Student: What surface does this antibody Fv cover on the Bacillota sporulation protein YqfC?

The target sequence is: MGDIMLKDLRTYILENEFKINILIGKIDIVNYIEIDHFDDTKIMVRYEKGLVVIKGENLTISKLLNDELLILGKIKSFEFK

The starting Fv is: VH: EVQLQQSGAELVKPGASVKLSCKASGYTFTKYDMHWVKQRPGQGLEWIGLINPGKNFTYYNEKFKTRATLTVDKSSSTAYMQLSSLTSEDSAVYYCARLEDDYENHYFDVWGTGTTVTVSS VL: QIVLTQSPALMAASPGEKVTITCSVSSSIDTNDLHWYQQKSETSPKPWIYGTSNLASGVPIRFSGSGSGTSYSLTISSLEAEDAATYYCQQYDQLPVTFGGGTKLEIK

In silico complex, binder last:
């Protein structure tokens, strides 16, 4: 019971909030709606209120999960639209 | 009970296409990614790609990217894989597999029954 | 892509023996991203050990997993006849998802 409830609670806490966690050489995108575009220089990700455009070099998807996208590469810029 | 029921065996000619189905039951279809895996006789497992049924987003192994197409029908909770330009190298068992949505451990917790595809001249 | 190399490819052991199967990974990965599957003849693979060391539902406690970085193992403390199968390691530290070549375990 405790393990199931803790997992469910974590899912609820993260479920509605779009977040971008920026680390050295990594971008973790949580609770995105859709990936509109992806190549090695540009990634476009849709969220509830708009679109984020990430530009960089050698961008790759490290993990692709239902509610989480982990991107590796050299990030040059991002823009909320 | 969570189940992935796959379509029956296929016998096809070289150069043809095949479309395999994977019907999901016992869970919310759109909350889990569906992956496809190939296994040739007496050989290991090879990842083909994934589809996110809720977002209808696909990602492919480069080896299969030009010949494989993953789709879903959300109303029937069914995933499909179409593979074109078949050769004898495509004779294999094909599995669909659900990716467990654990926050730290992403493994295939449920596998389909498998579909045998035989490509004969 | 990340290459997984299993050893041995084929082995046989007697009931009651300790068995260790290894999975070598071409670059260091997170222990949460290394998994094992059991596959018996003519059946689908089954999740067996996930996140290096967690037993999947229904897996006997004689099975264990360990490792870190580039070196991982699956151990059976006392082999039983029902353990005859092929075991695969798998990573999802990064795409593409990759599997080891398998270790076929037979009973002497």
């Amino acid at each position: 019971m405790g393990d199931i409830m803790l997992k469910d609670l974590r899912t609820y806490i993260l479920e509605n909030e779009f977040k971008i966690n920026i680390l050295i050489g990594k971008i973790d995108i949580v609770n995105y709606i859709e990936i509109d575009h992806f190549d090695d220089t540009k990634i476009m990700v849709r969220y509830e209120k708009g679109l984020v455009v990430i530009k960089g070099e050698n961008l790759t998807i490290s993990k692709l999960l239902n509610d989480e996208l982990l991107i590796l590469g050299k990030i040059k810029s991002f823009e909320f639209k | 009970e969570v189940q992935l029921q796959q379509s029956g065996a296929e016998l096809v000619k070289p150069g043809a296409s095949v479309k395999l189905s994977c019907k999901a039951s016992g869970y919310t279809f759109t909350k889990y990614d569906m992956h496809w895996v190939k296994q040739r006789p007496g050989q290991g497992l090879e990842w083909i790609g994934l589809i996110n049924p809720g977002k209808n987003f696909t990602y492919y192994n480069e080896k299969f990217k030009t010949r494989a197409t993953l789709t879903v029908d959300k109303s029937s909770s069914t995933a499909y894989m179409q593979l074109s330009s078949l050769t004898s190298e495509d004779s294999a068992v094909y599995y669909c597999a659900r990716l467990e949505d654990d926050y730290e451990n992403h493994y295939f917790d449920v596998w389909g029954t498998g579909t045998t595809v035989t490509v004969s001249s | 892509q990340i290459v997984l190399t299993q050893s041995p490819a084929l082995m046989a052991a007697s009931p009651g023996e300790k068995v260790t199967i290894t999975c070598s990974v071409s670059s260091s990965i997170d222990t949460n991203d290394l998994h094992w599957y059991q596959q018996k003849s003519e059946t689908s693979p089954k999740p067996w050990i996930y996140g290096t060391s967690n037993l999947a539902s229904g897996v006997p406690i004689r099975f264990s997993g360990s490792g870190s970085g580039t070196s991982y193992s699956l151990t059976i403390s006392s082999l039983e006849a029902e353990d005859a199968a092929t075991y695969y390691c798998q990573q999802y530290d990064q795409l593409p998802v990759t599997f080891g070549g398998g270790t076929k375990l037979e009973i002497k």

Tutor: A patch of strands and loops, mixing leucines and isoleucines with polar and charged residues. All structures and binding changes here are computed, with no measurement to confirm them. Numbering runs sequentially along each chain; binder residues carry VH or VL, and the rest are the target's.

Student: The first step swaps VH F to Q at position 57, with VL D to G at position 33 and L to F at position 95. What happens?

Tutor: Predicted binding is reduced, so the start remains the parent sequence, the best design so far. Neither design has a reliable placement on the target, so contacts cannot explain it.

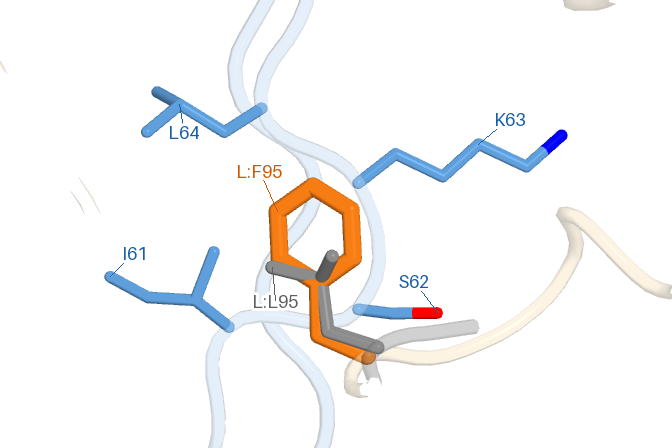
VL L to F at position 95 near I61, S62, K63 and L64, with the old side chain gray, the new orange and target residues blue. Throughout, dashed lines are the polar contacts of just the one model drawn; the discussion ignores those that don't recur across predictions.

Student: What about VH D to N at position 33 and F to L at position 57?

Tutor: Predicted binding is improved, making this the parent sequence. A credible pose appears: VH N33 hydrogen-bonds to the L65 backbone and, through its own backbone, to N66, while VH L57 rests against Y32 and I35. A neutral amide may suit exposed backbone better than a carboxylate, and leucine suits hydrophobic neighbours, but neither swap is isolated.

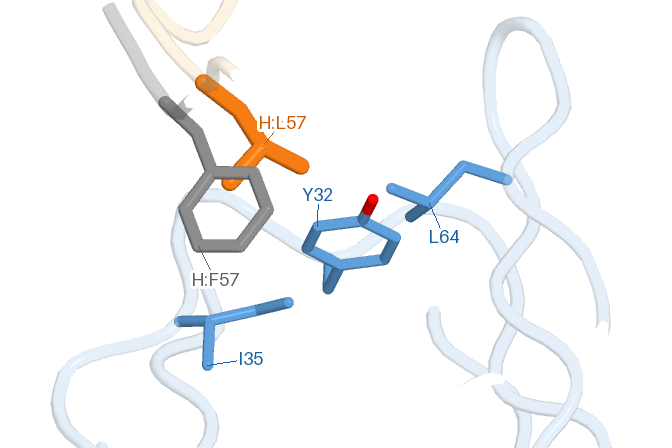
VH F to L at position 57, with Y32, I35 and L64.

Student: And VH L to F at position 50 with L to R at position 57?

Tutor: That is predicted to bind far worse. VH L50 lies against L64 in the parent sequence, and VH L57 against Y32 and I35; the variant has no dependable pose. Extra bulk or charge may disrupt this hydrophobic fit.

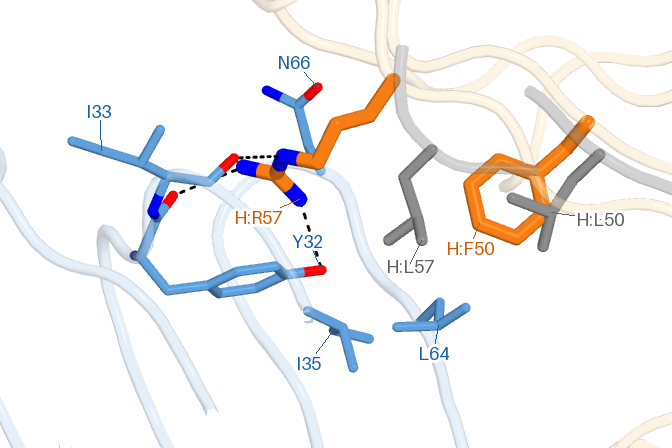
VH L to F at position 50 and L to R at position 57, near Y32, I35 and L64.

Student: Suppose VH has L to H at position 50, and VL has Y to R at position 92?

Tutor: The predicted effect is strongly negative, and placement becomes uncertain. The swaps replace VH L50, which meets L64, and VL Y92, which covers L65 and hydrogen-bonds to the L64 backbone. More polar replacements plausibly suit those target leucines poorly.

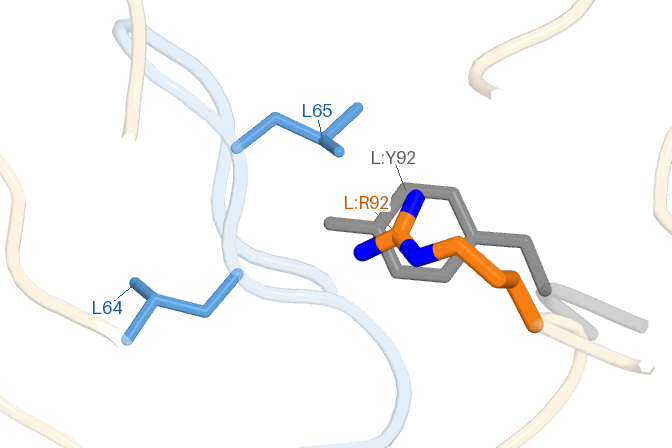
VL Y to R at position 92, beside L64 and L65.

Student: How about VH N to V at position 52 and N to R at position 56, plus VL Q to D at position 94?

Tutor: This step is expected to enhance affinity, and all three carry forward. VL D94 sits against S62 and hydrogen-bonds to it, where glutamine only grazes it. VH V52 trades a bond to the N66 backbone for packing against L64 and N66, while VH position 56 makes no lasting contact either way. Hydrogen bonds from VH N33 and VH K55 also shift, so credit is hard to assign.

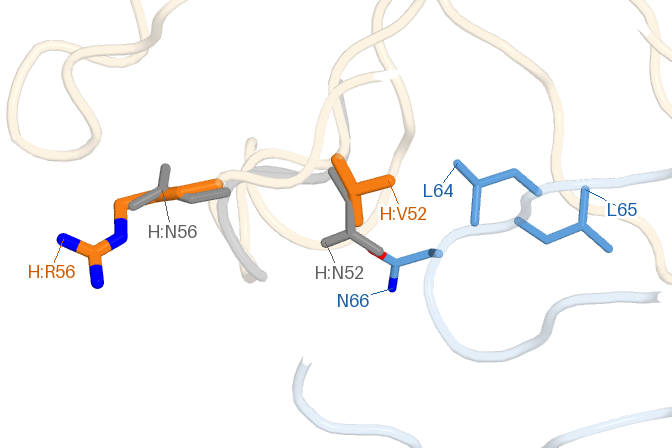
VH N to V at position 52 and N to R at position 56, with L64, L65 and N66.

Student: What comes of VH T to A at position 58 and VL V to I at position 97?

Tutor: The design is predicted to bind better and becomes the parent sequence. Neither position holds a target contact before or after. VL Y92 gains packing against K63, so the effect may be indirect.

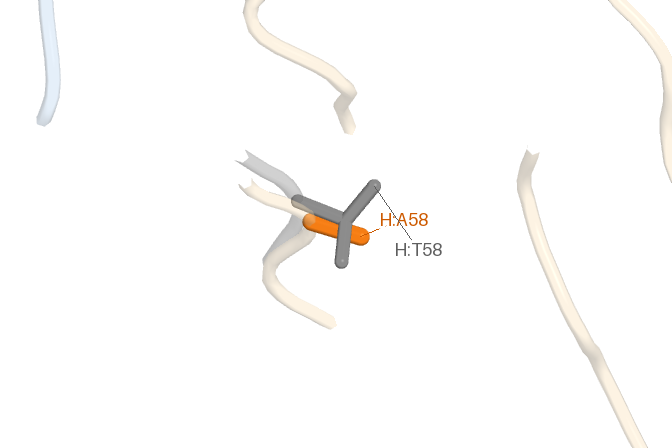
VH T to A at position 58, with no target residue close enough to draw.

Student: Next, VH K to S at position 31 and L to F at position 57?

Tutor: Predicted binding is essentially unchanged, so neither is kept. The VH S31 backbone bonds to N66, which lysine only brushes. VH F57 reaches F38 and I61 but leaves Y32, and VH V52 and VH Y59 lose some packing. Gains and losses may cancel.

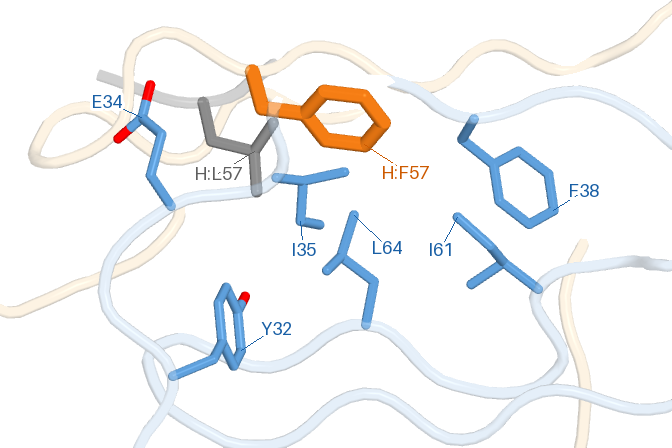
VH L to F at position 57, among Y32, I35, F38, I61 and L64.

Student: And VH N to A at position 33 and L to F at position 57, with VL D to N at position 94?

Tutor: The predicted effect is about neutral; the parent sequence stays. VH A33 gives up the L64 backbone bond and N66 packing, while VH F57 retains I35 and L64. VL N94 still bonds to S62, suggesting that this contact needs no charge.

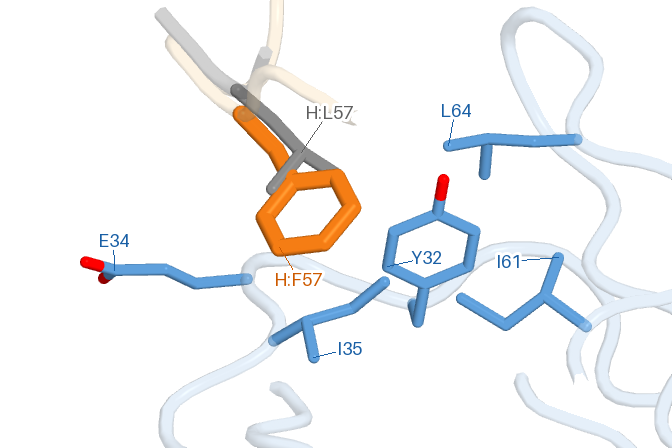
VH L to F at position 57, near Y32, I35 and L64.

Student: What of VH Y to L at position 59 and H to Y at position 106, with VL L to F at position 95?

Tutor: Predicted binding is greatly reduced. VL L95 nestles against S62 and K63 and pairs backbone to backbone with S62; phenylalanine meets I61 instead. VH L59 loses I61, VH L50 leaves L64, and VL Y92 loses its hydrogen bond. VH Y106 adds K63, apparently too little to offset the disturbed fit along the strand.

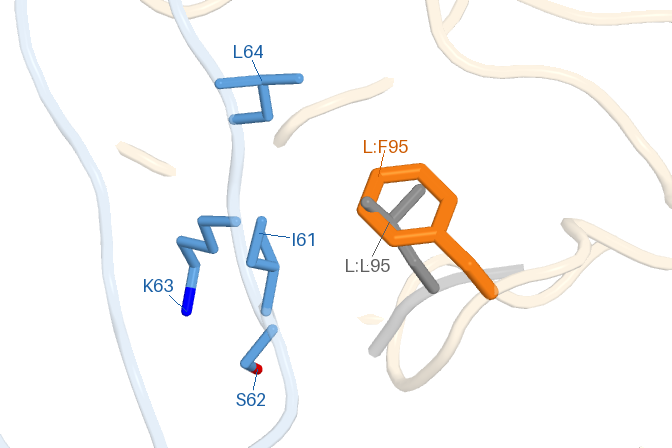
VL L to F at position 95, alongside I61 through L64.

Student: Then VH Y to I at position 59, with VL Y to L at position 92 and L to F at position 95?

Tutor: This is expected to reduce affinity sharply. The original residues together line I61 through L65, and no trustworthy pose remains. Losing the VL Y92 hydroxyl could contribute, though no single swap can be blamed.

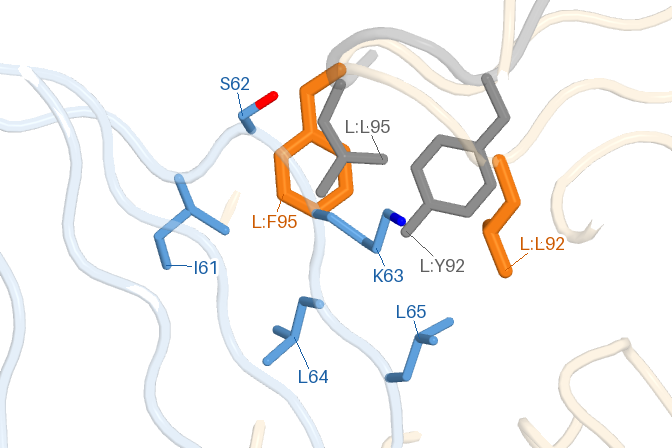
VL Y to L at position 92 and L to F at position 95, with I61 through L65.

Student: How do VH N to G at position 33 and VL D to F at position 94 fare?

Tutor: The predicted effect is very negative. VH G33 bonds through its backbone to N66 but loses the L64 bond, and VL F94 merely skims S62. Since alanine at VH position 33 is tolerated alongside other swaps, the lost S62 bond or glycine's flexibility seems a likelier cause.

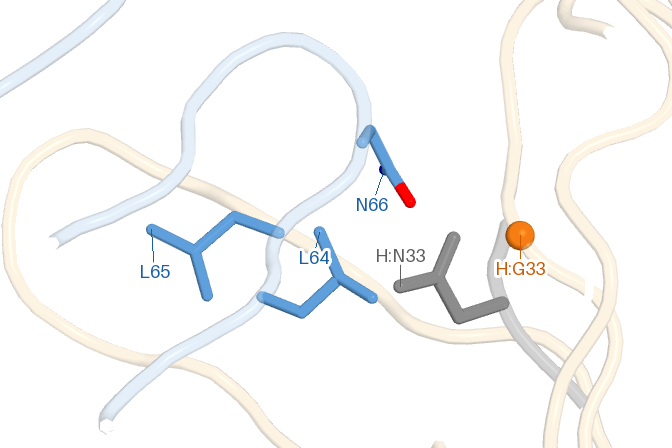
VH N to G at position 33, beside L64, L65 and N66.

Student: And VH L to F at position 50 with VL L to N at position 95?

Tutor: That variant is predicted to bind much worse and cannot be placed reliably. VH L50 normally meets L64, and VL L95 meets S62 and K63. Leucine's shape and nonpolar character may matter at either site or both.

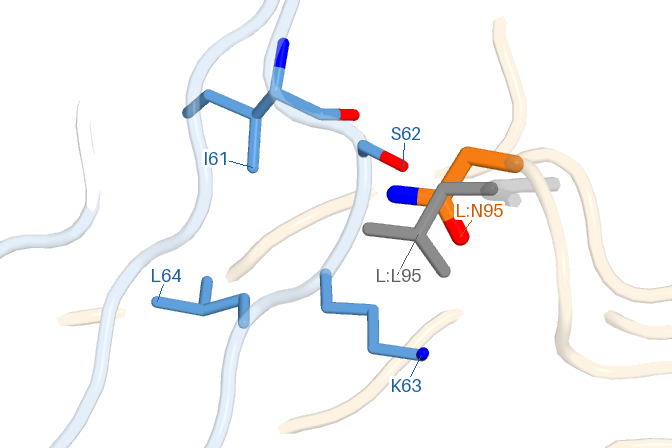
VL L to N at position 95, laid onto the earlier design's pose, near I61 through L64.

Student: What about VH K to S at position 31 with VL D to S at position 30?

Tutor: Affinity is expected to stay about level, and the parent sequence stands. The VH S31 backbone bond to N66 returns without evident benefit, and neither residue at VL position 30 steadily engages the target.

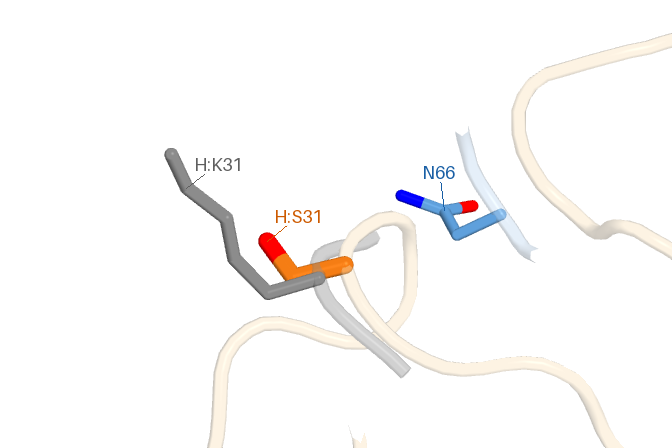
VH K to S at position 31, with N66.

Student: And VH K to S at position 31 with R to D at position 56?

Tutor: Predicted binding is again roughly unchanged, so neither carries forward. VH S31 makes the same bond. VH position 56 lacks a persistent contact in both designs, perhaps explaining why reversing its charge is tolerated.

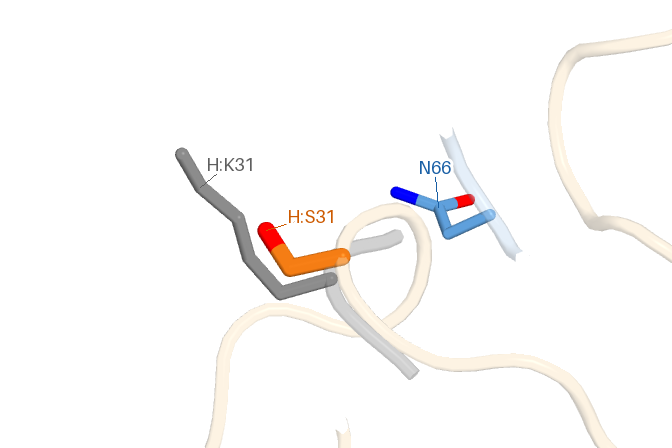
VH K to S at position 31, next to N66.

Student: What if VH K to S at position 31 accompanies H to P at position 106?

Tutor: The predicted effect is close to neutral, leaving the parent sequence in place. VH S31 bonds to N66, while VH P106 only grazes L65, where histidine packs more fully.

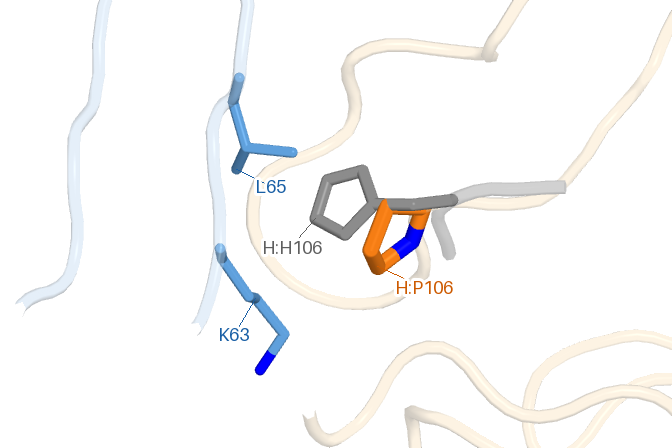
VH H to P at position 106, near K63 and L65.

Student: How about VH Y to F at position 59 and VL L to V at position 95?

Tutor: Predicted binding is strongly reduced. VH F59 keeps I61 but loses L64; VL V95 keeps the S62 backbone bond but trades K63 for I61. New hydrogen bonds form elsewhere, so the contacts only partly explain such a large drop.

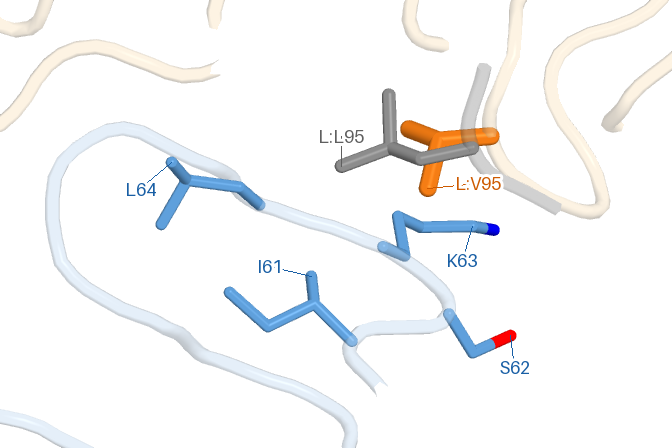
VL L to V at position 95, with I61 through L64.

Student: And VH V to N at position 52, D to Y at position 102 and H to P at position 106?

Tutor: The predicted effect is positive, and all three are kept. VH N52 regains its bond to the N66 backbone in place of valine's packing. VH P106 rests on L65 as histidine does, and VH position 102 has no stable contact either way. VH N33 exchanges N66 packing for bonds to L65 and N66, and VH L99 gains L65. A better fit around this loop is plausible, though no swap is isolated.

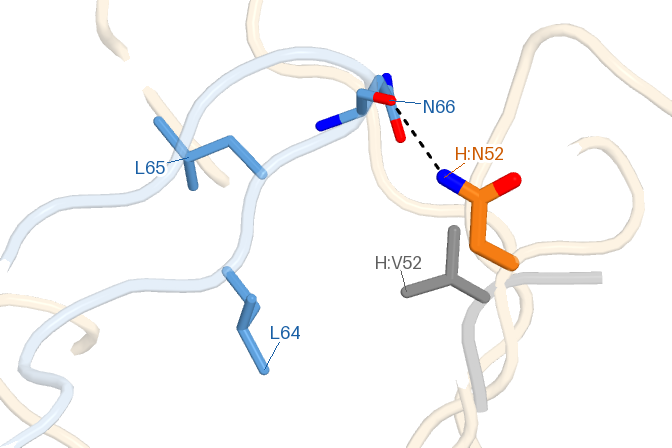
VH V to N at position 52, beside L64, L65 and N66.

Student: Which design is best overall?

Tutor: That last one, predicted to bind far better than the start, with moderate confidence in its interface.

Its sequence is: VH: EVQLQQSGAELVKPGASVKLSCKASGYTFTKYNMHWVKQRPGQGLEWIGLINPGKRLAYYNEKFKTRATLTVDKSSSTAYMQLSSLTSEDSAVYYCARLEDYYENPYFDVWGTGTTVTVSS VL: QIVLTQSPALMAASPGEKVTITCSVSSSIDTNDLHWYQQKSETSPKPWIYGTSNLASGVPIRFSGSGSGTSYSLTISSLEAEDAATYYCQQYDDLPITFGGGTKLEIK

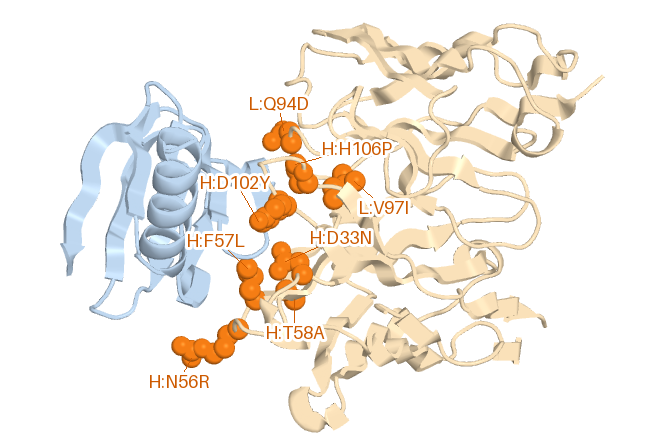
The final complex, with the target pale blue, the binder pale orange and side chains that differ from the start as orange spheres.

Student: So what does this target want from a binder?

Tutor: The predictions favor hydrophobic cover combined with hydrogen bonds to exposed backbone from S62 to N66. VH L50, VH L57 and VH Y59 gather around L64, with VH L57 also covering Y32 and I35. VH L99 and VH P106 meet L65, while VL Y92 and VL L95 supply both packing and backbone bonds.

Compact polar residues suit the other central sites: VH N33, VH N52 and VH D101 around N66, and aspartate or perhaps asparagine at VL position 94 for S62. The final model adds salt bridges from VH K55 to D67, VH R56 to E34 and VL D33 to K63, whose value is unproven.

The predictions disfavor replacing VH L50, VH Y59, VL Y92 or VL L95, and introducing VH R57, VH G33 or VL F94, although each warning rests on swaps made in combination.